Notebook: a nanobody against ribosome-binding factor A

The target is ribosome-binding factor A from Acidobacteriota, possibly one domain of it.

Target sequence: MEQRALKHHRERLGEAIREEIGAILEGELGDPRIGLVTVSEVMIASNGKSAIVLVAVAGEEQEAVDTLEGLAAATGYIRHEVAARLGLRVAPELLFRLDQTERYGGRVEELLKRVNKRKKSSR
Starting nanobody sequence: QVQLVESGGGLVQAGGSLRLSCAVSGRTSGVLAVGWFRQAPGKEREFVAGIRWRSGSTYVADSAKGRFTISRDNAKNSVYLQMDSLKPEDTALYYCAAAEVIGANFWGQEELYDYWGQGTQVTVSS

Predicted structure:
């Protein structure tokens, strides 16, 4: 059902958001819980309201959990900055997830389907 | 790969108390939050309270604020919901759920929780 043009737009937007979050993570957050982290991918739900931000964190799993707590605390700042830098009226809600070695696509795709399907089901 | 098992439900009179437990097991390294939801007959499932797995930060829905307290025991990988001053309106099947994402305003969005328990019944008689 999704148009090719709309899919390409979301993919370009996701890439732009990934780049801006990456820049913010490189030196604009002072939270000591945040370790060495990179943004692997940003996947925007087809309704445009949410974005799953996959992050890769160096270190052990506990350090990755600590990094995600720090990012969650900074979510409002990051969302605001992304909107401002990209000229968006409203940025998608940011949801952070660890990019585990298995496959971000399978589990993230299932999550995105639930987000989109819930809107349809409630009709 | 994550399993949640609720316990502690039962029949209680209005004004009474119950403590629900949620045992979390399996591959829990990706778990970032645990929430309690409830579903009364004929109603949609609603968020009750949640806890961030590592930090211990909690959030309690307005309907339960002041009456319910959520806590955790990391040694046992368990989350507890202490329910005091129970009302007949609290009668519901109570579920715990775990999420592998975090962000702002995510607590009541059921679709964000990857793993769900089977539920434990709480019945509050008048």
């Amino acid at each position: 059902m999704e148009q090719r043009a709309l899919k390409h737009h979301r993919e370009r937007l996701g890439e732009a958001i990934r780049e801006e979050i990456g820049a913010i993570l490189e030196g604009e957050l002072g939270d000591p819980r945040i370790g060495l982290v990179t943004v692997s991918e940003v996947m925007i739900a087809s309704n445009g309201k949410s974005a799953i931000v996959l992050v890769a964190v160096a270190g052990e799993e506990q350090e990755a959990v600590d990094t995600l707590e720090g990012l969650a605390a900074a979510t409002g700042y990051i969302r605001h900055e992304v909107a401002a830098r990209l000229g968006l009226r409203v940025a998608p809600e940011l949801l952070f997830r660890l990019d585990q070695t298995e496959r971000y696509g399978g589990r993230v795709e299932e999550l995105l389907k639930r987000v989109n399907k819930r809107k349809k089901s409630s009709r | 790969q994550v399993q949640l098992v609720e316990s502690g439900g039962g029949l209680v009179q209005a004004g009474g108390s119950l403590r629900l437990s949620c045992a979390v097991s399996g591959r829990t390294s990706g778990v970032l939050a645990v929430g309690w939801f409830r579903q009364a007959p004929g109603k949609e499932r609603e968020f009750v309270a949640g806890i961030r797995w590592r930090s211990g930060s909690t959030y309690v829905a307005d309907s339960a604020k002041g009456r319910f307290t959520i806590s955790r025991d990391n040694a046992k990988n368990s989350v507890y919901l202490q329910m005091d001053s129970l009302k007949p309106e609290d009668t519901a099947l109570y579920y715990c759920a775990a999420a592998e994402v975090i962000g702002a305003n995510f607590w009541g969005q059921e679709e964000l929780y990857d793993y769900w328990g089977q539920g434990t019944q709480v019945t509050v008689s008048s």

All structures and binding outcomes here were computed, not measured, and should not be read as experimental findings. Residues are numbered sequentially along each chain, not by an antibody scheme.

Step 1. The mutations were Ser29→His in CDR1 and Tyr113→Leu in CDR3. Predicted affinity for this variant stayed about the same as the starting design's, so neither was carried forward. Ser29 had only brushed the target's Gln100, while His29 lay against the target's Glu61. At 113, both Tyr and Leu made slight contact with the target's Arg114. The binder's Tyr115 also settled against the target's Arg107. Both mutated positions probably sat too near the edge of the contact to matter much.

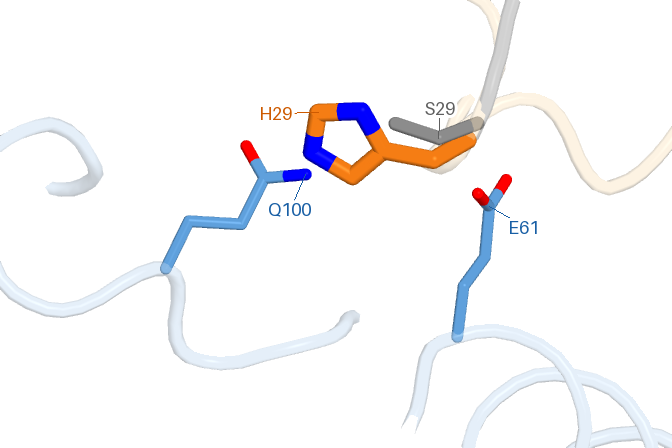
Close-up of Ser29→His with the target's Glu61 and Gln100; the old side chain is gray, the new one orange and the target's residues blue. Only one of the repeated predictions is pictured each time, with dashes for its possible hydrogen bonds; the description keeps to bonds found in a majority of the models.

Step 2. The mutations were Arg54→Gly in CDR2 and Asp114→Glu in CDR3. They left the binder's predicted hold on the target tighter than the starting design's, and both were kept. Arg54 had rested on the target's Val65, which Gly54 hardly reached. Asp114 had formed a salt bridge with the target's Arg114; Glu114 formed one with Arg97 instead and lay against Arg107 and Arg114. The longer acid may suit this cluster of arginines better, though the two mutations were not tested apart.

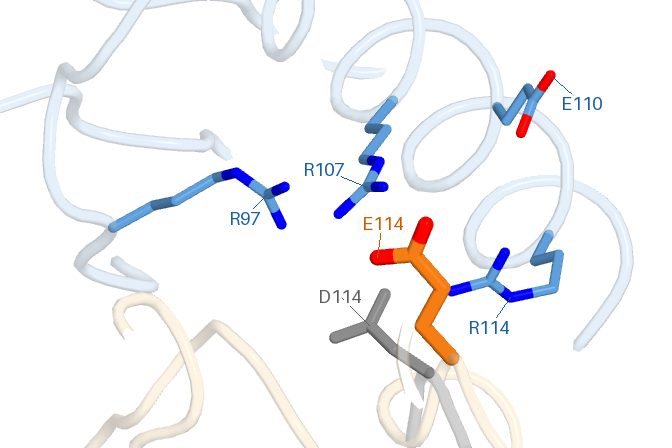
Close-up of Asp114→Glu with the target's Arg97, Arg107, Glu110 and Arg114.

Step 3. The mutations were Ile102→Val and Tyr115→Asp, both in CDR3. In the model, they rendered the binder stickier toward the target than the best design so far, and both were carried forward. Val102 gave up Ile102's contact with the target's Leu68 but kept the one with Ala72, along with the backbone hydrogen bonding to Phe96. Tyr115 had touched and hydrogen-bonded to the target's Arg107; Asp115 made a salt bridge with it. That new charge pair may account for some of the gain, but the mutations came together.

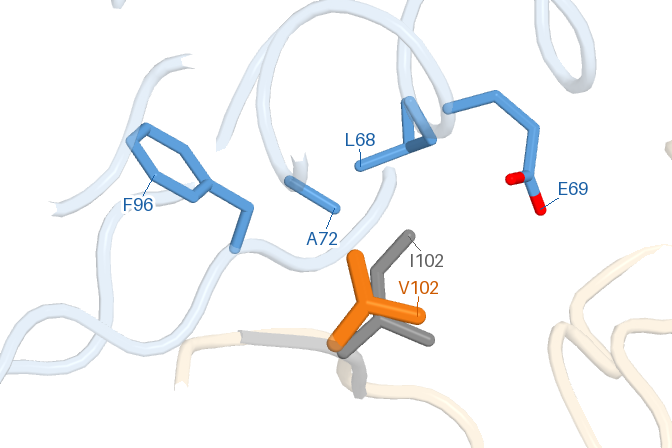
Close-up of Ile102→Val with the target's Leu68, Glu69, Ala72 and Phe96.

Step 4. The mutations were Glu100→Gln, Asn105→Asp and Gln109→Arg, all in CDR3. As for this trio, the binder ended up with better predicted binding, and all three were kept. The binder's Glu100 had paired with the target's Arg97 and Arg107, whereas its replacement, Gln100, made only light contacts there. Residue 105 had no lasting contact before or after. Arg109 turned a glancing contact with the target's Glu93 into a salt bridge, a match of opposite charges that may have outweighed the loss at 100.

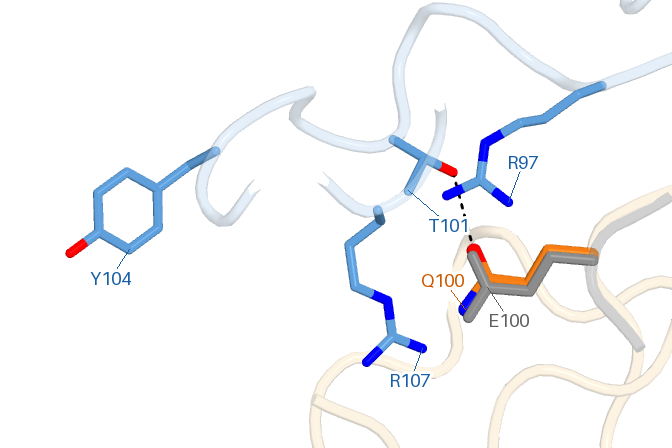
Close-up of Glu100→Gln with the target's Arg97, Thr101, Tyr104 and Arg107.

Step 5. The mutations were Val101→Ile and Gly103→Ser in CDR3. Once they were made, the binder was predicted to grip the target about as tightly as the best design so far did, and they were set aside. Val101 had lain against the target's Phe96 and Arg97; Ile101 touched Leu95, Phe96 and Leu111. The side chain of Ser103 hydrogen-bonded to the backbone of the target's Leu94. Why these extra contacts brought no predicted gain is not clear from the model.

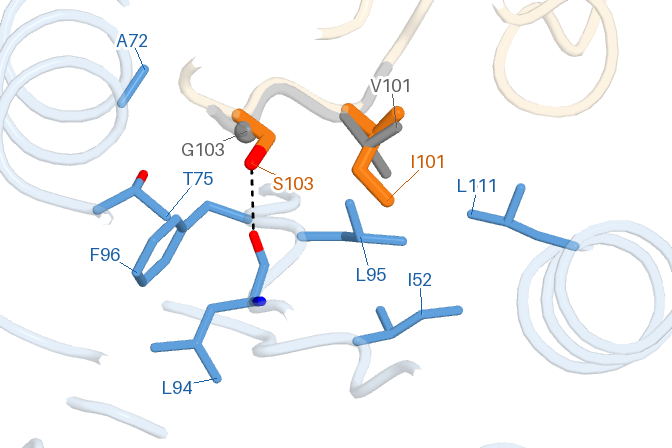
Close-up of Val101→Ile and Gly103→Ser with target residues including Leu94, Leu95, Phe96 and Leu111.

Step 6. The mutations were Gly30→Gln in CDR1 and Val102→Gly in CDR3. The variant's predicted grip on the target was far looser than before, and both were dropped. Gln30 gained a hydrogen bond to the target's Gln100. Gly102 kept the backbone hydrogen bonding with the target's Phe96 but lost Val102's contacts with Leu68 and Ala72. Losing that nonpolar side chain is the likelier cause, since position 30 only gained contacts.

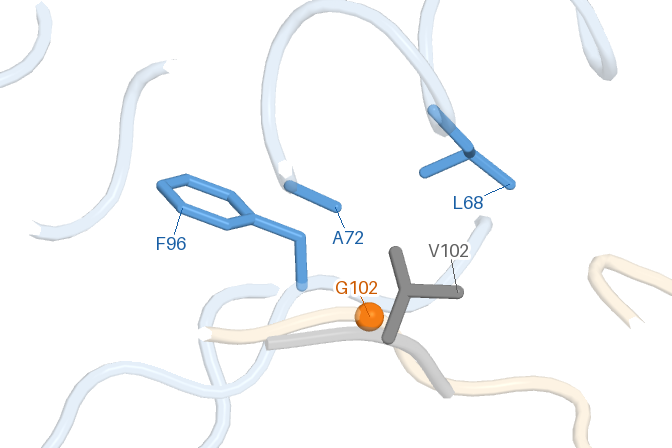
Close-up of Val102→Gly with the target's Leu68, Ala72 and Phe96.

Step 7. The mutations were Gly54→Ser in CDR2, with Tyr113→Phe and Glu114→Phe in CDR3. Predicted affinity for the variant went down sharply, and the best design so far stood. Ser54 lay against the target's Val65, and the backbone of Phe113 hydrogen-bonded to Arg114. Glu114 had bridged the target's Arg97 and Arg107; Phe114 leaned on Arg107, Glu110, Leu111 and Arg114 without any charge to offer. The lost salt bridges probably hurt, although Ser55 also lost its hydrogen bond to the target's Glu69.

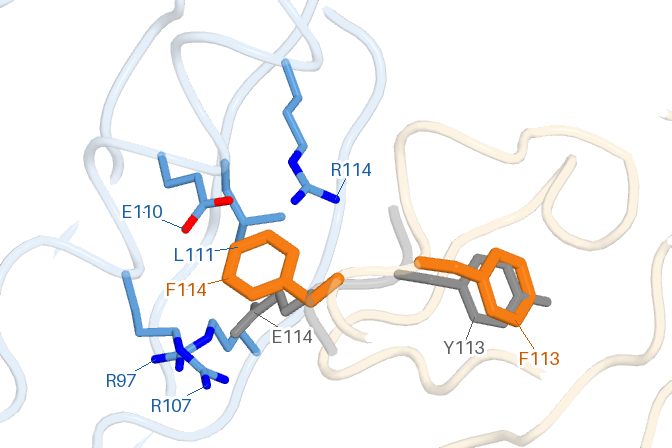
Close-up of Glu114→Phe and Tyr113→Phe with the target's Arg97, Arg107, Glu110, Leu111 and Arg114.

Step 8. The mutations were Ser55→Asn in CDR2 and Val101→Phe in CDR3. They left the binder's predicted hold far looser than that of the best design so far, and neither was kept. Ser55 had hydrogen-bonded to the target's Glu69, which Asn55 only grazed. Phe101 gave up Val101's contact with the target's Phe96, kept Arg97, and reached Ile52, Leu95 and Leu111. The lost hydrogen bond may have contributed, but the contacts do not explain so large a drop or divide the blame.

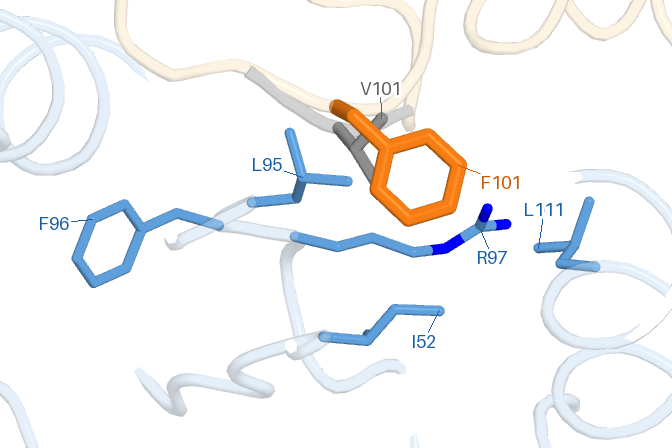
Close-up of Val101→Phe with the target's Ile52, Leu95, Phe96, Arg97 and Leu111.

Step 9. The mutations were Leu112→Glu and Asp115→Tyr in CDR3. In the model, they rendered the binder far less sticky toward the target, and they were discarded. Glu112 still lay against the target's Leu95, as Leu112 had, but now set a charge beside a nonpolar side chain. Tyr115 made no lasting contact, so Asp115's salt bridge with the target's Arg107 was gone. The whole binder also shifted on the target. The misplaced charge and the missing salt bridge could each have contributed.

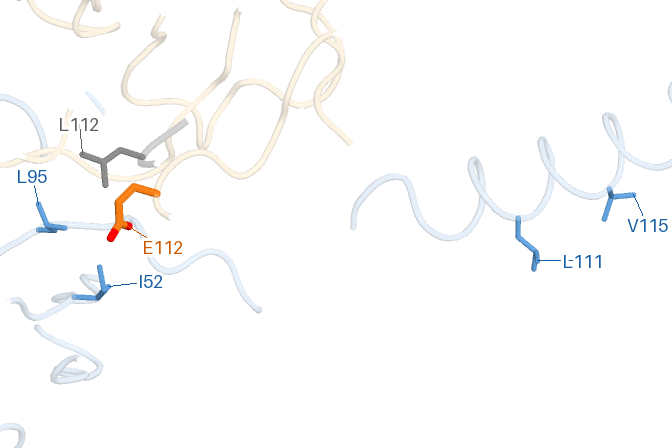
Close-up of Leu112→Glu with the target's Ile52, Leu95, Leu111 and Val115.

Step 10. The mutations were Arg52→Tyr in CDR2 and Arg109→Glu in CDR3. As for this pair, the binder ended up with better predicted binding than the best design so far, and both were carried forward. Tyr52 rested on the target's Glu69, just as Arg52 had. Arg109 had paired with the target's Glu93; Glu109 paired with Arg118 instead. Ser29 and Ser57 also gained hydrogen bonds, to the target's Gln100 and Glu69. An acid suits Arg118, but one salt bridge merely replaced another, so the source of the gain remains uncertain.

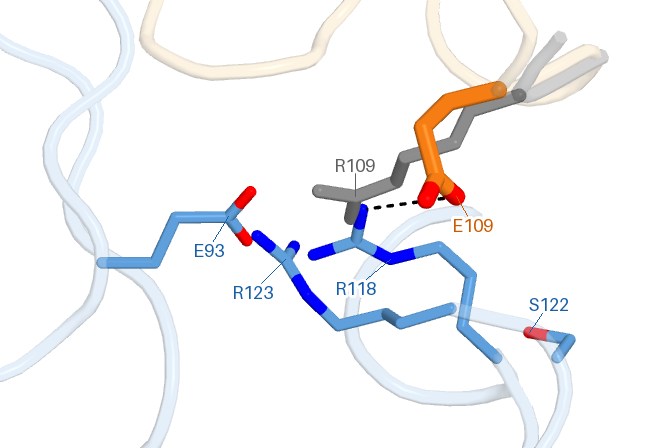
Close-up of Arg109→Glu with the target's Glu93, Arg118, Ser122 and Arg123.

Step 11. The mutations were Gly103→Tyr, Ala104→Gln and Glu111→Asp, all in CDR3. Once they were made, the binder was predicted to grip the target more loosely than the best design so far did, and none was kept. Tyr103 lay against the target's Thr75, Glu93 and Leu95, and Gln104 added hydrogen bonds around Ala72, Thr75 and Gly76. Asp111 kept its backbone hydrogen bond to the target's Arg114. Contacts mostly increased, so they do not explain the result; crowding by the larger side chains is one possibility.

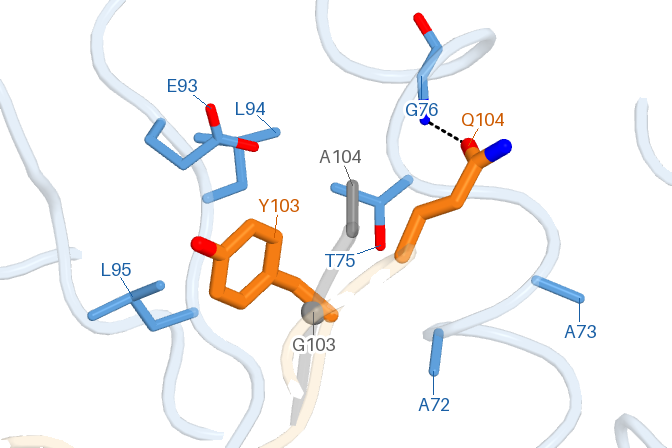
Close-up of Gly103→Tyr and Ala104→Gln with target residues including Ala72, Thr75, Gly76, Glu93 and Leu95.

Step 12. The mutations were Leu32→Met in CDR1 and Glu114→Arg in CDR3. The variant's predicted grip was far looser than before, and both were dropped. Met32 touched the same target residues as Leu32: Val65, Leu68 and Leu98. Arg114 of the binder replaced an acid that had paired with the target's Arg97 and Arg107, and put a like charge close to Arg107. Asp115 lost its salt bridge with Arg107 too. Charge repulsion is the likeliest reason.

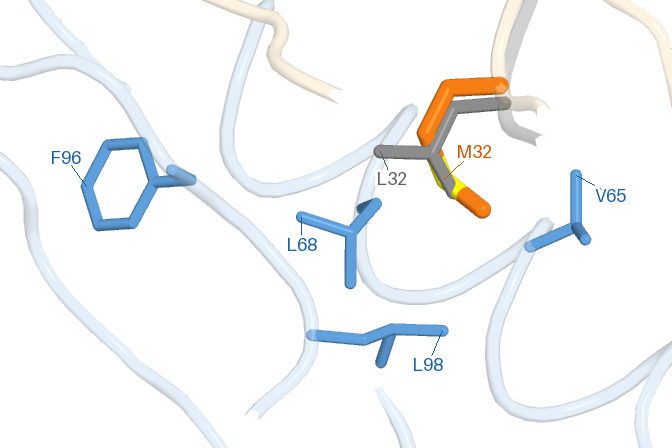
Close-up of Leu32→Met with the target's Val65, Leu68, Phe96 and Leu98.

Step 13. The mutations were Ser29→Arg in CDR1 and Val101→Tyr in CDR3. Predicted affinity stayed about the same, and the best design so far was unchanged. Arg29 hydrogen-bonded to the target's Gln100 through its backbone. Tyr101 lost Val101's contacts with the target's Leu95 and Phe96, but touched Ile52 and hydrogen-bonded to Arg97. Glu111 gained a salt bridge with the target's Arg118 while Asp115 lost its own with Arg107, so gains and losses may have roughly cancelled.

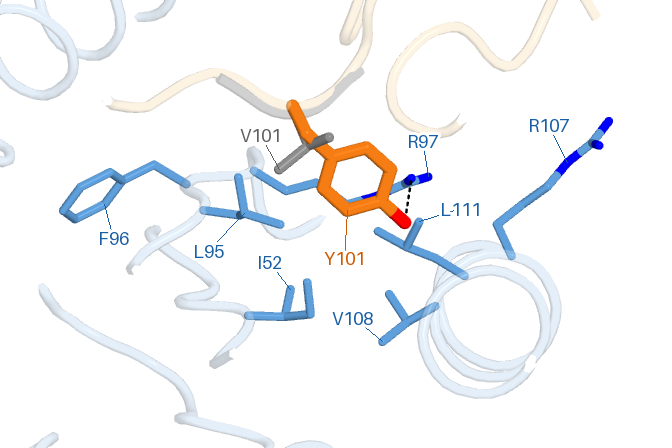
Close-up of Val101→Tyr with target residues including Ile52, Leu95, Phe96, Arg97 and Leu111.

Step 14. The mutations were Val102→Ile, Gly103→Lys and Glu114→Asp, all in CDR3. They left the binder's predicted hold on the target looser than that of the best design so far, and none was carried forward. Ile102 kept all of Val102's contacts. Lys103 formed a salt bridge with the target's Glu93. Asp114 still paired with the target's Arg97, but exchanged Arg107 for Arg114. The shorter acid's lost pairing with Arg107 may be part of the cost, though the three mutations cannot be separated.

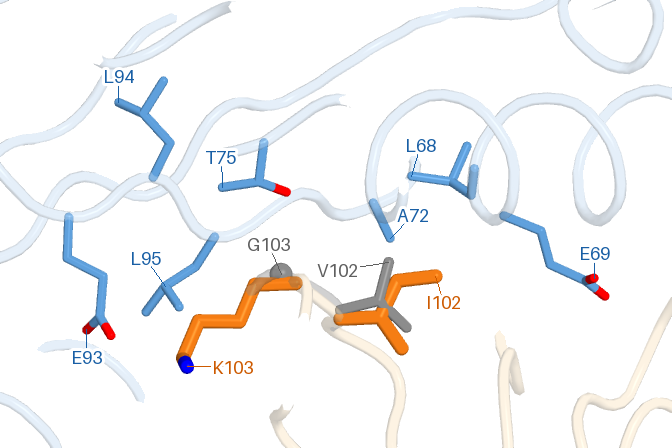
Close-up of Val102→Ile and Gly103→Lys with target residues including Leu68, Ala72, Glu93 and Leu95.

Step 15. The mutations were Ala104→Thr and Glu114→Gln in CDR3. In the model, they rendered the binder about as sticky toward the target as before, and they were not adopted. Thr104 stayed against the target's Thr75, and its side chain hydrogen-bonded to the backbone of Gly76. Gln114 lost the salt bridges with the target's Arg97 and Arg107, but its side chain hydrogen-bonded to Arg107's backbone. These new polar contacts may have made up for the lost charge pairs.

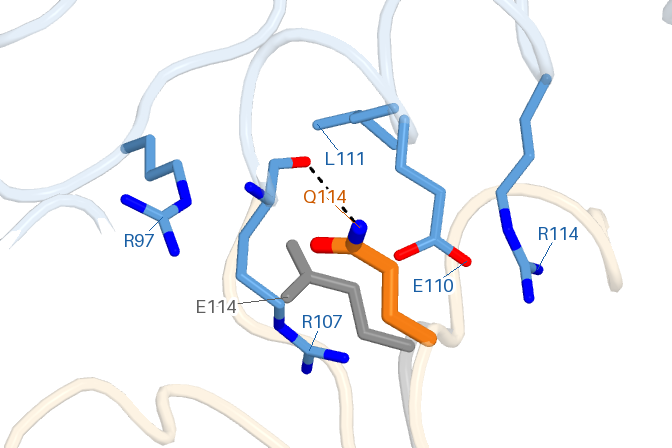
Close-up of Glu114→Gln with the target's Arg97, Arg107, Glu110, Leu111 and Arg114.

The overall best was the design reached at Step 10, predicted to bind far better than the starting nanobody. It carries Arg52→Tyr, Arg54→Gly, Glu100→Gln, Ile102→Val, Asn105→Asp, Gln109→Glu, Asp114→Glu and Tyr115→Asp.

Final nanobody sequence: QVQLVESGGGLVQAGGSLRLSCAVSGRTSGVLAVGWFRQAPGKEREFVAGIYWGSGSTYVADSAKGRFTISRDNAKNSVYLQMDSLKPEDTALYYCAAAQVVGADFWGEEELYEDWGQGTQVTVSS

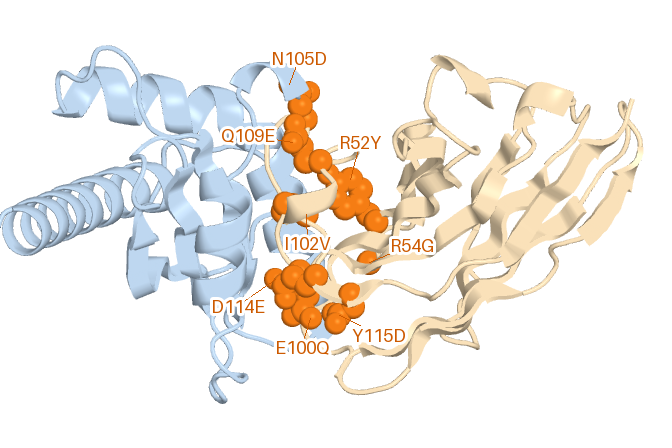
The whole final complex, with the target pale blue, the binder pale orange, and the side chains that differ from the start shown as orange spheres.

What this target wants from a binder, as far as the predictions go, is a nonpolar center with acids around it. Val101, Val102 and Leu112 of the binder meet the target's Leu68, Ala72, Leu95, Phe96 and Leu111, while Leu32 covers Val65, Leu68 and Leu98. At 102 the predictions favor keeping a nonpolar side chain and avoiding Gly; Val over Ile is only a hint. Position 101 tolerated Ile and Tyr, while Phe failed only in company with Ser55→Asn. A charge at 112 looks unwise, though it was tested alongside the loss of Asp115.

Around that center, the target's Arg97, Arg107, Arg114 and Arg118 favor acids at 109, 111, 114 and 115. At 114, Glu did best and Gln held level, while Asp, Phe and Arg all came with losses, in mixed sets. Arg is the one to avoid there most clearly, on charge grounds. Position 109 is less strict, since Arg could pair with the target's Glu93.

Near the target's Glu69, the predictions favor Tyr52 with the small polar Ser55 and Ser57. Positions 103 and 104 seem best kept small: Ser and Thr were tolerated, while bulkier residues appeared only in weaker variants. Position 29 looks forgiving. Added contacts alone were a poor guide, and most of these lessons rest on mutations made together, so each deserves a test on its own.